# Designing a minibinder for an exonuclease domain-containing protein

The target is an exonuclease domain-containing protein from Mesangiospermae.

Target sequence: MESSEIAFFDTETTIPCRKGQGYSLLEFGAILVCSQRLTELYNYTTLIKPPHLSSITEASINCNGITRDAVASAPSFAEIADDVYNILHGRVWAGHNIVTFDCFRIREAFAKIGRPAPEPKGIIDSLVLLRERFGRRAGNMKMATLANYFGLGDQTHR

Starting binder sequence: RNSSDYVTVNGVTMPRSRDDALYSQFRRSLDDIPDADDLDDDEIEEMFEEFFDLFLDAFDPYVQ

Predicted structure:
Amino acid sequence: MESSEIAFFDTETTIPCRKGQGYSLLEFGAILVCSQRLTELYNYTTLIKPPHLSSITEASINCNGITRDAVASAPSFAEIADDVYNILHGRVWAGHNIVTFDCFRIREAFAKIGRPAPEPKGIIDSLVLLRERFGRRAGNMKMATLANYFGLGDQTHR
Amino acid sequence: RNSSDYVTVNGVTMPRSRDDALYSQFRRSLDDIPDADDLDDDEIEEMFEEFFDLFLDAFDPYVQ
């Protein structure tokens, strides 16, 4: 079997509504991809029952559509932690906005159950790549508007 | 998931399906780019081809 060195992953979480309230995972999805052809080799998805169903508030449901009933019969994170670890550990992690969000949610979830978190081989965030690409073409409307307003021709020099 | 179409970029063949991982991540991230609303289908396809190249360049250090 060809090695699957890339894991694309995404999470859904509760929405903290009180100061100091953390996140709880509600869903984890990952796709393992052949590093050479970039074709899907494996797909894993699961809903997750949070420690307290009460953390699924109206705000949470309005944001992601995941209800208390939807996760009432789902496994806890502890019950799937070995699967998540084996999917993520030692692979390049890829996804949308994962550097600032999903990577922290994974680390927190493993910490809550007293287990070491998986370690990425590397991280590739598609939002970061697109922002760099978009900024180079000066197709970012906001950047172009600011440059015209202030008479700036080059965002990297003054 | 539809995998009937394939595309080849720089000698790399991959599914063109909107359900493939790389294209799906591109589309999610494109939704967060303010100017993306103005792009037509041809422009989106060209942007994906460049995103694909950027992804390969970012992945290259980990090939070993």

All structures and binding effects described here are computed predictions, not measurements.

## Step 1: Asp38Glu + Gln64Met

Q: The starting binder is our template, the design to beat. What happens with Asp38Glu + Gln64Met, two swaps in its loops?

A: Predicted affinity holds about level, and the template stays. Binder position 38 has no lasting contact in either form. Gln64 only grazes target Lys121, whereas Met64 rests against target Glu2. The binder also shifts, and its Ile33 leaves target Leu130, so gain and loss may cancel.

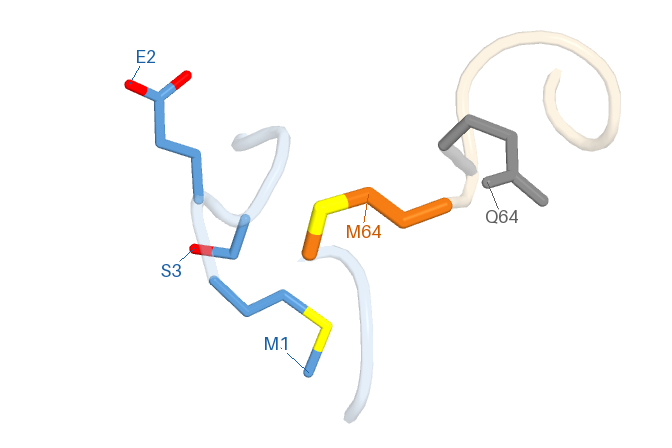
Gln64Met near target Met1, Glu2 and Ser3, with the old binder overlaid on the new pose (old side chain gray, new orange, target residues blue). These views use one predicted model apiece and draw its polar contacts as dashes; the description keeps to bonds found in a majority of the models.

## Step 2: Phe51Met

Q: How does the binder respond to Phe51Met in its second helix?

A: Predicted affinity falls sharply. Phe51 lies against target Ser126, Leu129 and Leu130, and the variant cannot be placed reliably. Methionine is also hydrophobic, but a flexible chain probably covers this target helix less well than a flat ring.

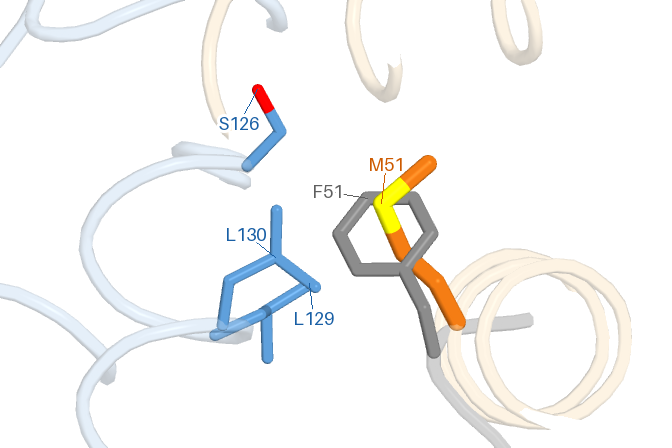
Phe51Met beside target Ser126, Leu129 and Leu130.

## Step 3: Leu54Pro

Q: One turn along, what does Leu54Pro do?

A: It brings a large fall in predicted affinity. Binder Leu54 leans on target Arg133; with proline, the binding arrangement is uncertain. Proline lacks the backbone hydrogen that a helix needs, so it may distort the second helix as well as remove a contact.

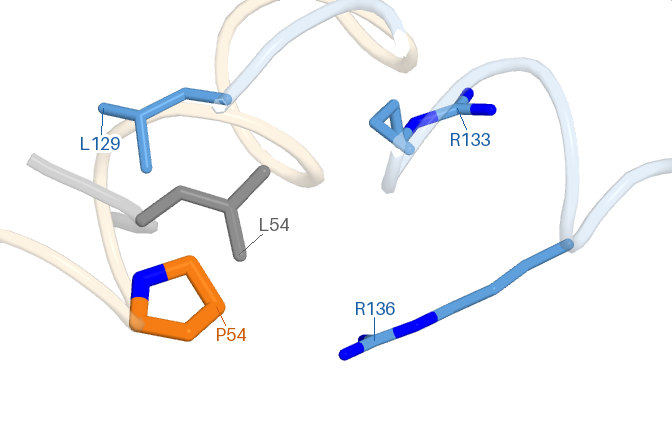
Leu54Pro overlaid on the earlier pose, near target Leu129, Arg133 and Arg136.

## Step 4: Phe55Val

Q: What if Phe55Val puts a small, branched side chain in the second helix?

A: Predicted affinity falls. Binder Phe55 reaches a hydrophobic patch formed by target Ile6, Phe8, Ala94, Ile124 and Leu129. The variant has no dependable pose, but valine is probably too short to replace the ring.

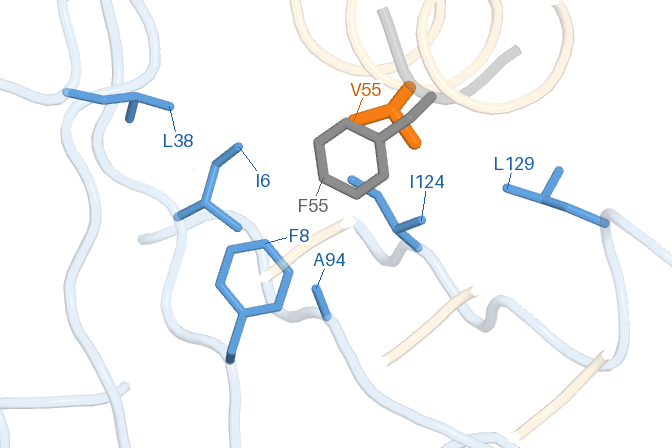
Phe55Val among target Ile6, Phe8, Ala94, Ile124 and Leu129.

## Step 5: Phe55Asp

Q: And what about a charge at that position, with Phe55Asp?

A: This time the fall in predicted affinity is steep, again without a clear pose. Besides losing the ring, the swap would put a carboxylate against the same nonpolar patch, where shedding its water is likely to be costly.

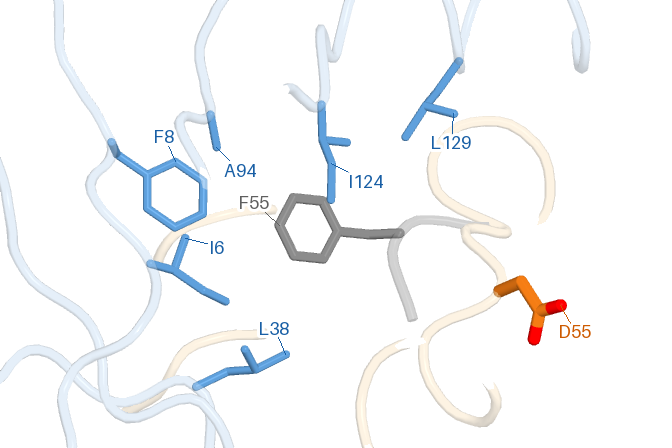
Phe55Asp overlaid on the earlier pose, among target Ile6, Phe8, Ala94, Ile124 and Leu129.

## Step 6: Phe26Trp + Leu30Trp

Q: How does the binder fare with Phe26Trp + Leu30Trp in its first helix?

A: Predicted affinity falls a long way. Binder Phe26 sits against target Leu130, which binder Leu30 only brushes. The variant's placement is unresolved. The tryptophans may crowd this spot, though neither can be blamed alone.

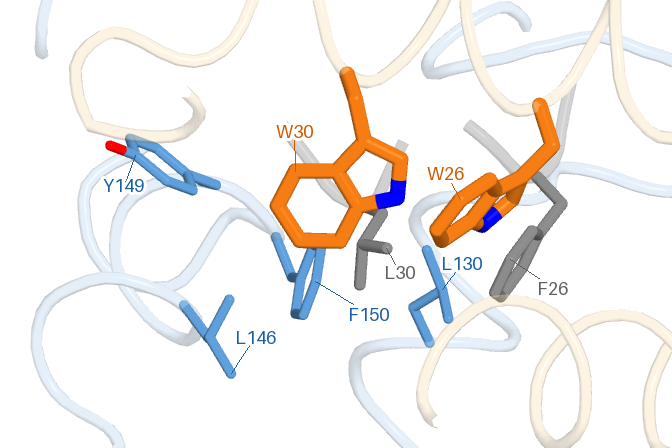
Phe26Trp + Leu30Trp with target Leu130, Leu146, Tyr149 and Phe150.

## Step 7: Gln25Tyr

Q: What follows from Gln25Tyr, also in the first helix?

A: Predicted affinity falls. Binder Gln25 touches target Phe8 and Gly95, hydrogen-bonds to the backbone of His96, and bonds through its own backbone to Ser126. Tyrosine yields no trustworthy pose; its rigid ring may be too bulky so near the target backbone.

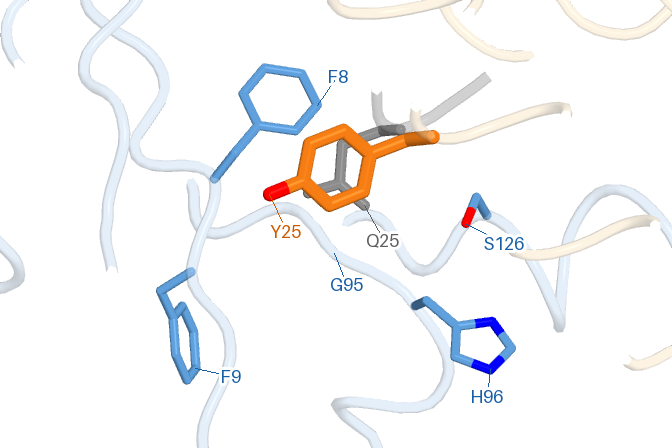
Gln25Tyr beside target Phe8, Gly95, His96 and Ser126.

## Step 8: Ser29Ala + Glu50Ala

Q: Ser29Ala + Glu50Ala trims a polar side chain from each binder helix. What is the effect?

A: Predicted affinity falls greatly. Binder Ser29 hydrogen-bonds to target His96, Ser126 and the backbone of Leu127, while binder Glu50 forms a salt bridge with target Arg133. Alanine side chains can do neither, and no convincing complex emerges. Either loss, or both, could be responsible.

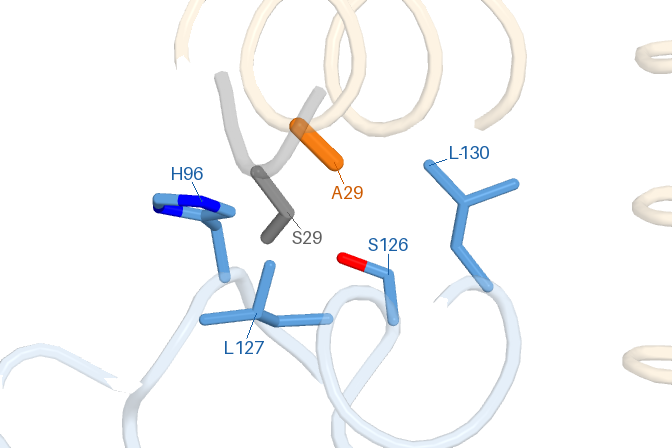
Ser29Ala with target His96, Ser126, Leu127 and Leu130.

## Step 9: Val63Tyr

Q: What does Val63Tyr do in the binder's tail?

A: Predicted affinity falls. Val63 has no persistent contact with the target, and the variant's pose is uncertain, so the contacts do not explain this result.

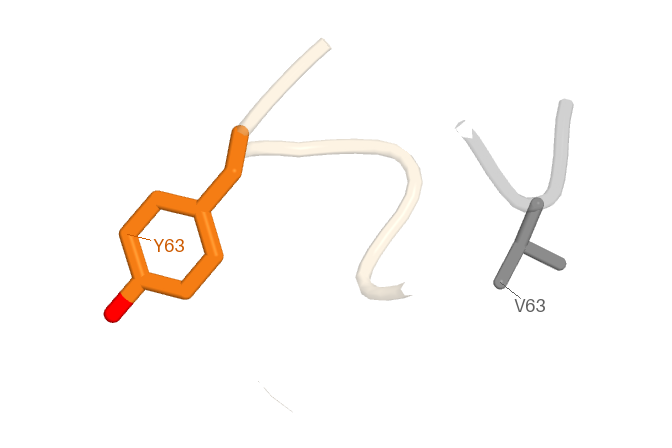
Val63Tyr overlaid on the earlier pose, with no target residue near enough to draw.

## Step 10: Tyr62Gln

Q: How about Tyr62Gln, at the end of the second helix?

A: The result is a fall in predicted affinity. Binder Tyr62 covers target Val92, Lys121 and Gly122, and its backbone hydrogen-bonds to Lys121. Glutamine gives no reliable pose and probably lacks the broad surface that anchors this end.

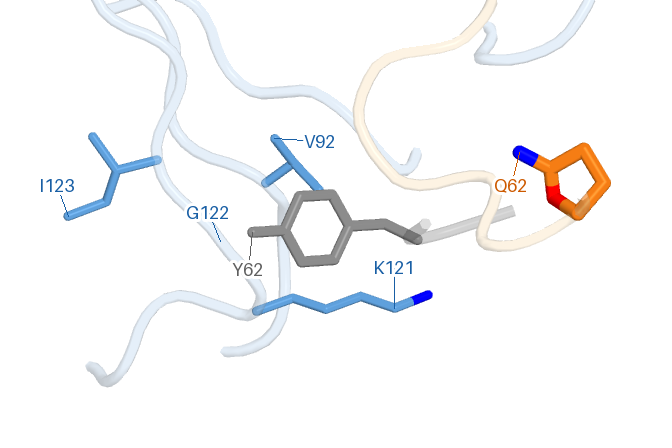
Tyr62Gln overlaid on the earlier pose, near target Val92, Lys121 and Gly122.

## Step 11: Arg28Gly

Q: Back in the first helix, what comes of Arg28Gly?

A: Predicted affinity falls. Binder Arg28 pairs its charge with target Asp10 and lies along His96. The variant cannot be positioned with confidence. Glycine has no side chain for either contact and may also loosen the helix.

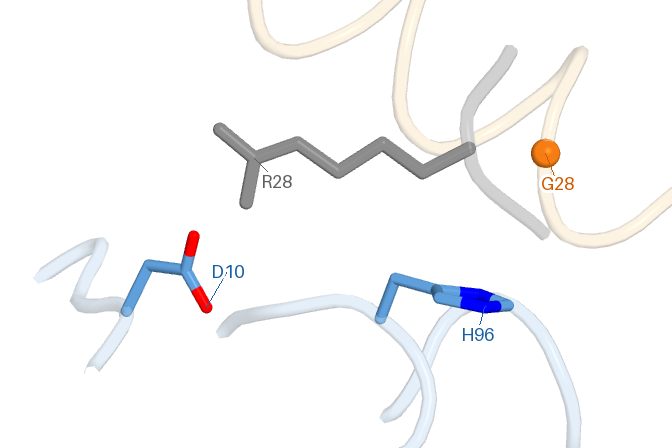
Arg28Gly beside target Asp10 and His96.

## Step 12: Ile33Trp

Q: What does Ile33Trp do in the loop after that helix?

A: With tryptophan, predicted affinity falls. Binder Ile33 nestles against target Leu130 and Arg131. The larger side chain may not fit there, though the variant's pose is too uncertain to confirm it.

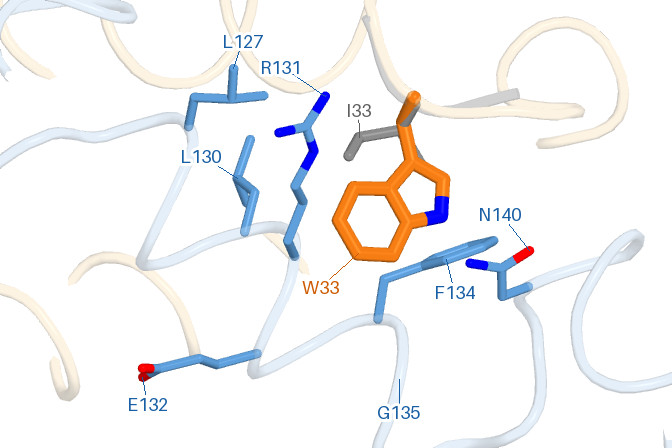
Ile33Trp overlaid on the earlier pose, near target Leu127, Leu130, Arg131 and Phe134.

## Step 13: Arg18Leu

Q: The template is still the starting binder. What happens with Arg18Leu, early in its first helix?

A: Predicted affinity rises, and the swap joins the template. Binder Arg18 has no stable partner, whereas Leu18 meets target Phe8, Val33 and Leu38, a nonpolar surface that likely suits leucine better than a charge.

The binder shifts too. Its Ser17 gains a hydrogen bond to target Glu40, and its Gln25 to the backbone of target Ala94. Its Tyr62 backbone switches from target Lys121 to Ser4, and its Phe55 leaves target Leu129.

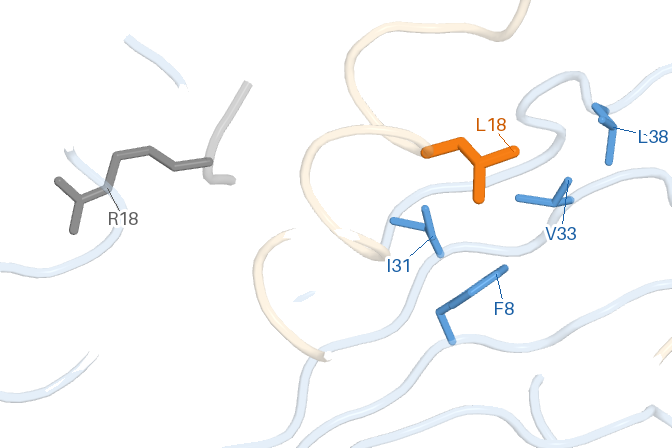
Arg18Leu near target Phe8, Ile31, Val33 and Leu38, with the old binder overlaid on the new pose.

## Step 14: Gln64Val

Q: On this template, what does Gln64Val do at the binder's C-terminus?

A: Predicted affinity falls. The backbone of Gln64 now hydrogen-bonds to target Gln36; Val64 instead touches target Glu2, and the pose moves. Losing that bond may be the cost, since it was not there to lose when methionine was tried in step 1.

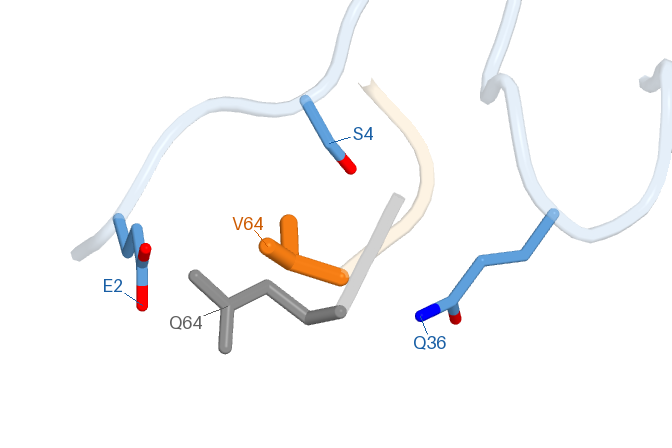
Gln64Val with target Glu2, Ser4 and Gln36.

## Step 15: Phe59Leu

Q: How does the second helix take Phe59Leu?

A: Predicted affinity rises sharply, making this the template. Binder Phe59 contacts target Ser4, Ile6, Ser35, Val92 and Ile124; leucine keeps Ile6, Ser35 and Ile124. Binder Val63 now reaches target Ser35 and Gln36, while binder Phe55 loses target Ile6 and Ala94. A smaller side chain may let the tail settle, though the contacts do not fully explain so large a gain.

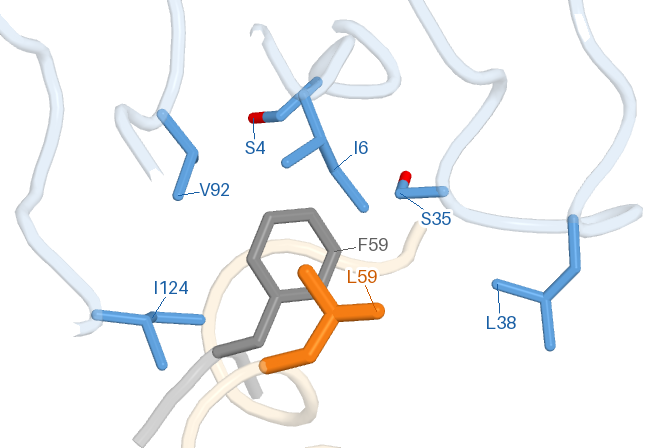
Phe59Leu among target Ser4, Ile6, Ser35, Val92 and Ile124.

## Step 16: Glu46Ala

Q: What about Glu46Ala, earlier in that helix?

A: Predicted affinity is essentially unchanged, so the swap is not kept. Binder Glu46 skims target Gln155 and His157, while Ala46 touches target Leu152. This position appears to contribute little either way.

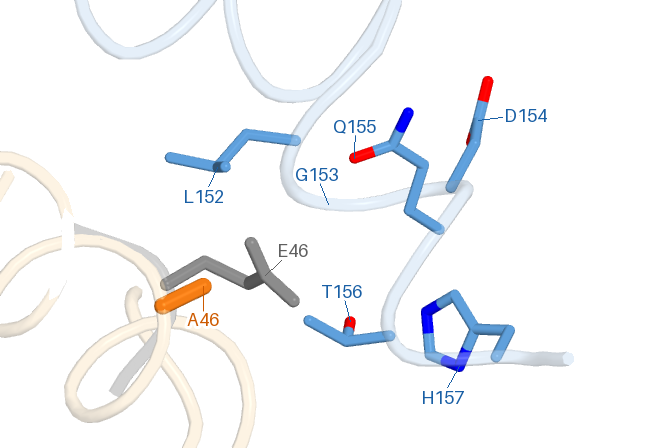
Glu46Ala near target Leu152, Gln155 and His157.

## Step 17: Gln25Ser + Asp32Leu

Q: What results from Gln25Ser + Asp32Leu in the first helix?

A: Predicted affinity rises, and both swaps enter the template. Binder Gln25 touches target Gly95 and bonds through its backbone to Ser126. Serine keeps that bond, meets target Phe8, and adds hydrogen bonds to Ser126 and the His96 backbone. Binder position 32 trades a hydrogen bond with target His96 for nonpolar contact with Leu127. Meanwhile, binder Leu18 and Phe55 lose target Phe8. A compact polar residue may suit the spot where tyrosine fared poorly, but neither swap is tested alone.

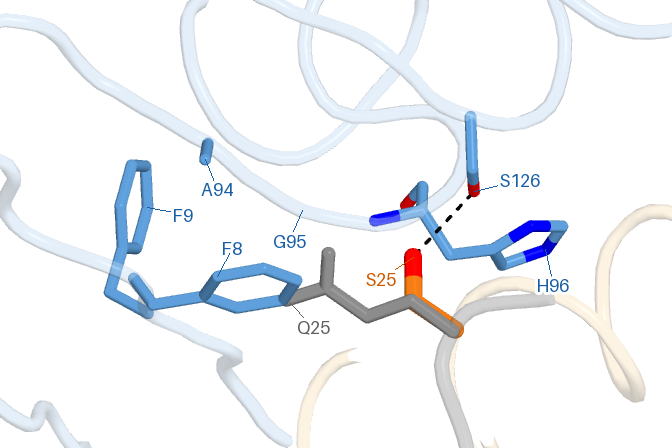
Gln25Ser beside target Phe8, Gly95, His96 and Ser126.

## Step 18: Val12Ile + Phe51Gln

Q: Val12Ile + Phe51Gln alters a binder strand and the second helix. How does it compare?

A: Predicted affinity falls. Either residue at binder position 12 just grazes target Leu38. Binder Gln51 hydrogen-bonds to the backbone of target Ser126, replacing the ring's packing against Ser126 and Leu130. Despite some new packing elsewhere, binder Ser25 loses its side-chain hydrogen bonds and binder Phe26 leaves target Leu130. Step 2 suggests the missing ring matters, but this pair does not isolate it.

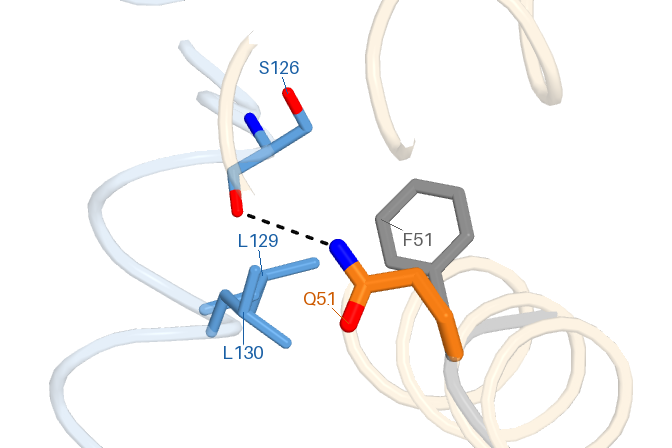
Phe51Gln near target Ser126, Leu129 and Leu130, with the old binder overlaid on the new pose.

## Step 19: Phe55Met

Q: What does Phe55Met do to the current template?

A: Predicted affinity falls steeply. Binder Phe55 here contacts only target Ile124, whereas methionine also reaches Phe8 and Leu129. Other contacts appear too, but binder Ala21 and Ser25 lose target Phe8, and binder Leu59 loses target Ser35. The contacts alone do not explain the size of the fall; perhaps the rigid ring holds its neighbours in place.

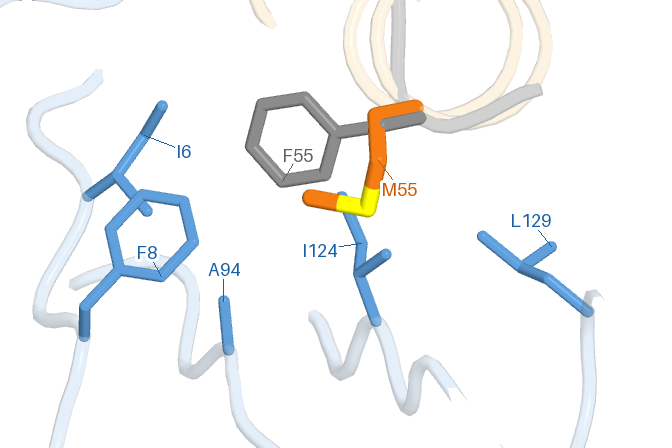
Phe55Met among target Ile6, Phe8, Ala94, Ile124 and Leu129.

## The best design and what the target wants

The best variant is the template from step 17, carrying Arg18Leu + Gln25Ser + Asp32Leu + Phe59Leu. Its predicted affinity is far above the starting binder's, and its interface is modelled with confidence.

Final sequence: RNSSDYVTVNGVTMPRSLDDALYSSFRRSLDLIPDADDLDDDEIEEMFEEFFDLFLDALDPYVQ

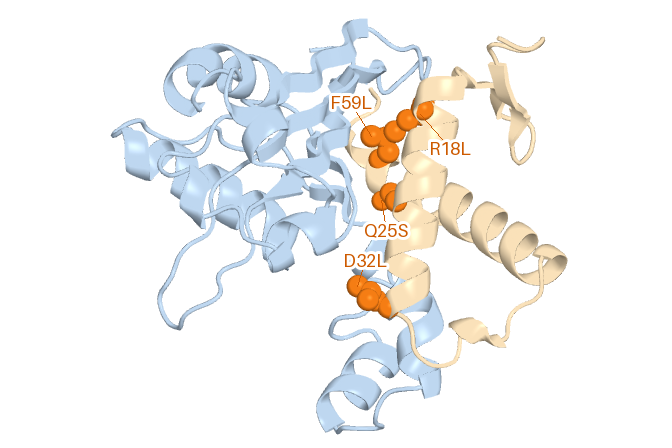
The whole final complex, with the target pale blue, the binder pale orange and side chains that differ from the start as orange spheres.

The predictions favor two helices whose hydrophobic side chains match the target in shape. Binder position 18 suits leucine against target Ile31, Val33 and Leu38, as does position 59 against target Ile6, Ser35 and Ile124. Aromatic rings are preferred at binder Phe51, Phe55 and Tyr62, facing target Leu130, Ile124 and Val92 respectively.

Around target His96 and Ser126, the favored binder has small hydrogen-bonding residues, Ser25 and Ser29, with its Leu32 against target Leu127. Its Arg28 and Glu50 complement the charges of target Asp10 and Arg133. Of these binder residues, only Arg28 is supported by a single swap.

The predictions disfavor proline or glycine at the helical contacts tested, a charge facing the hydrophobic patches, and replacing the rings at binder positions 51, 55 and 62. They also discourage larger aromatic side chains at 25, 33 and 63, or at 26 and 30 together.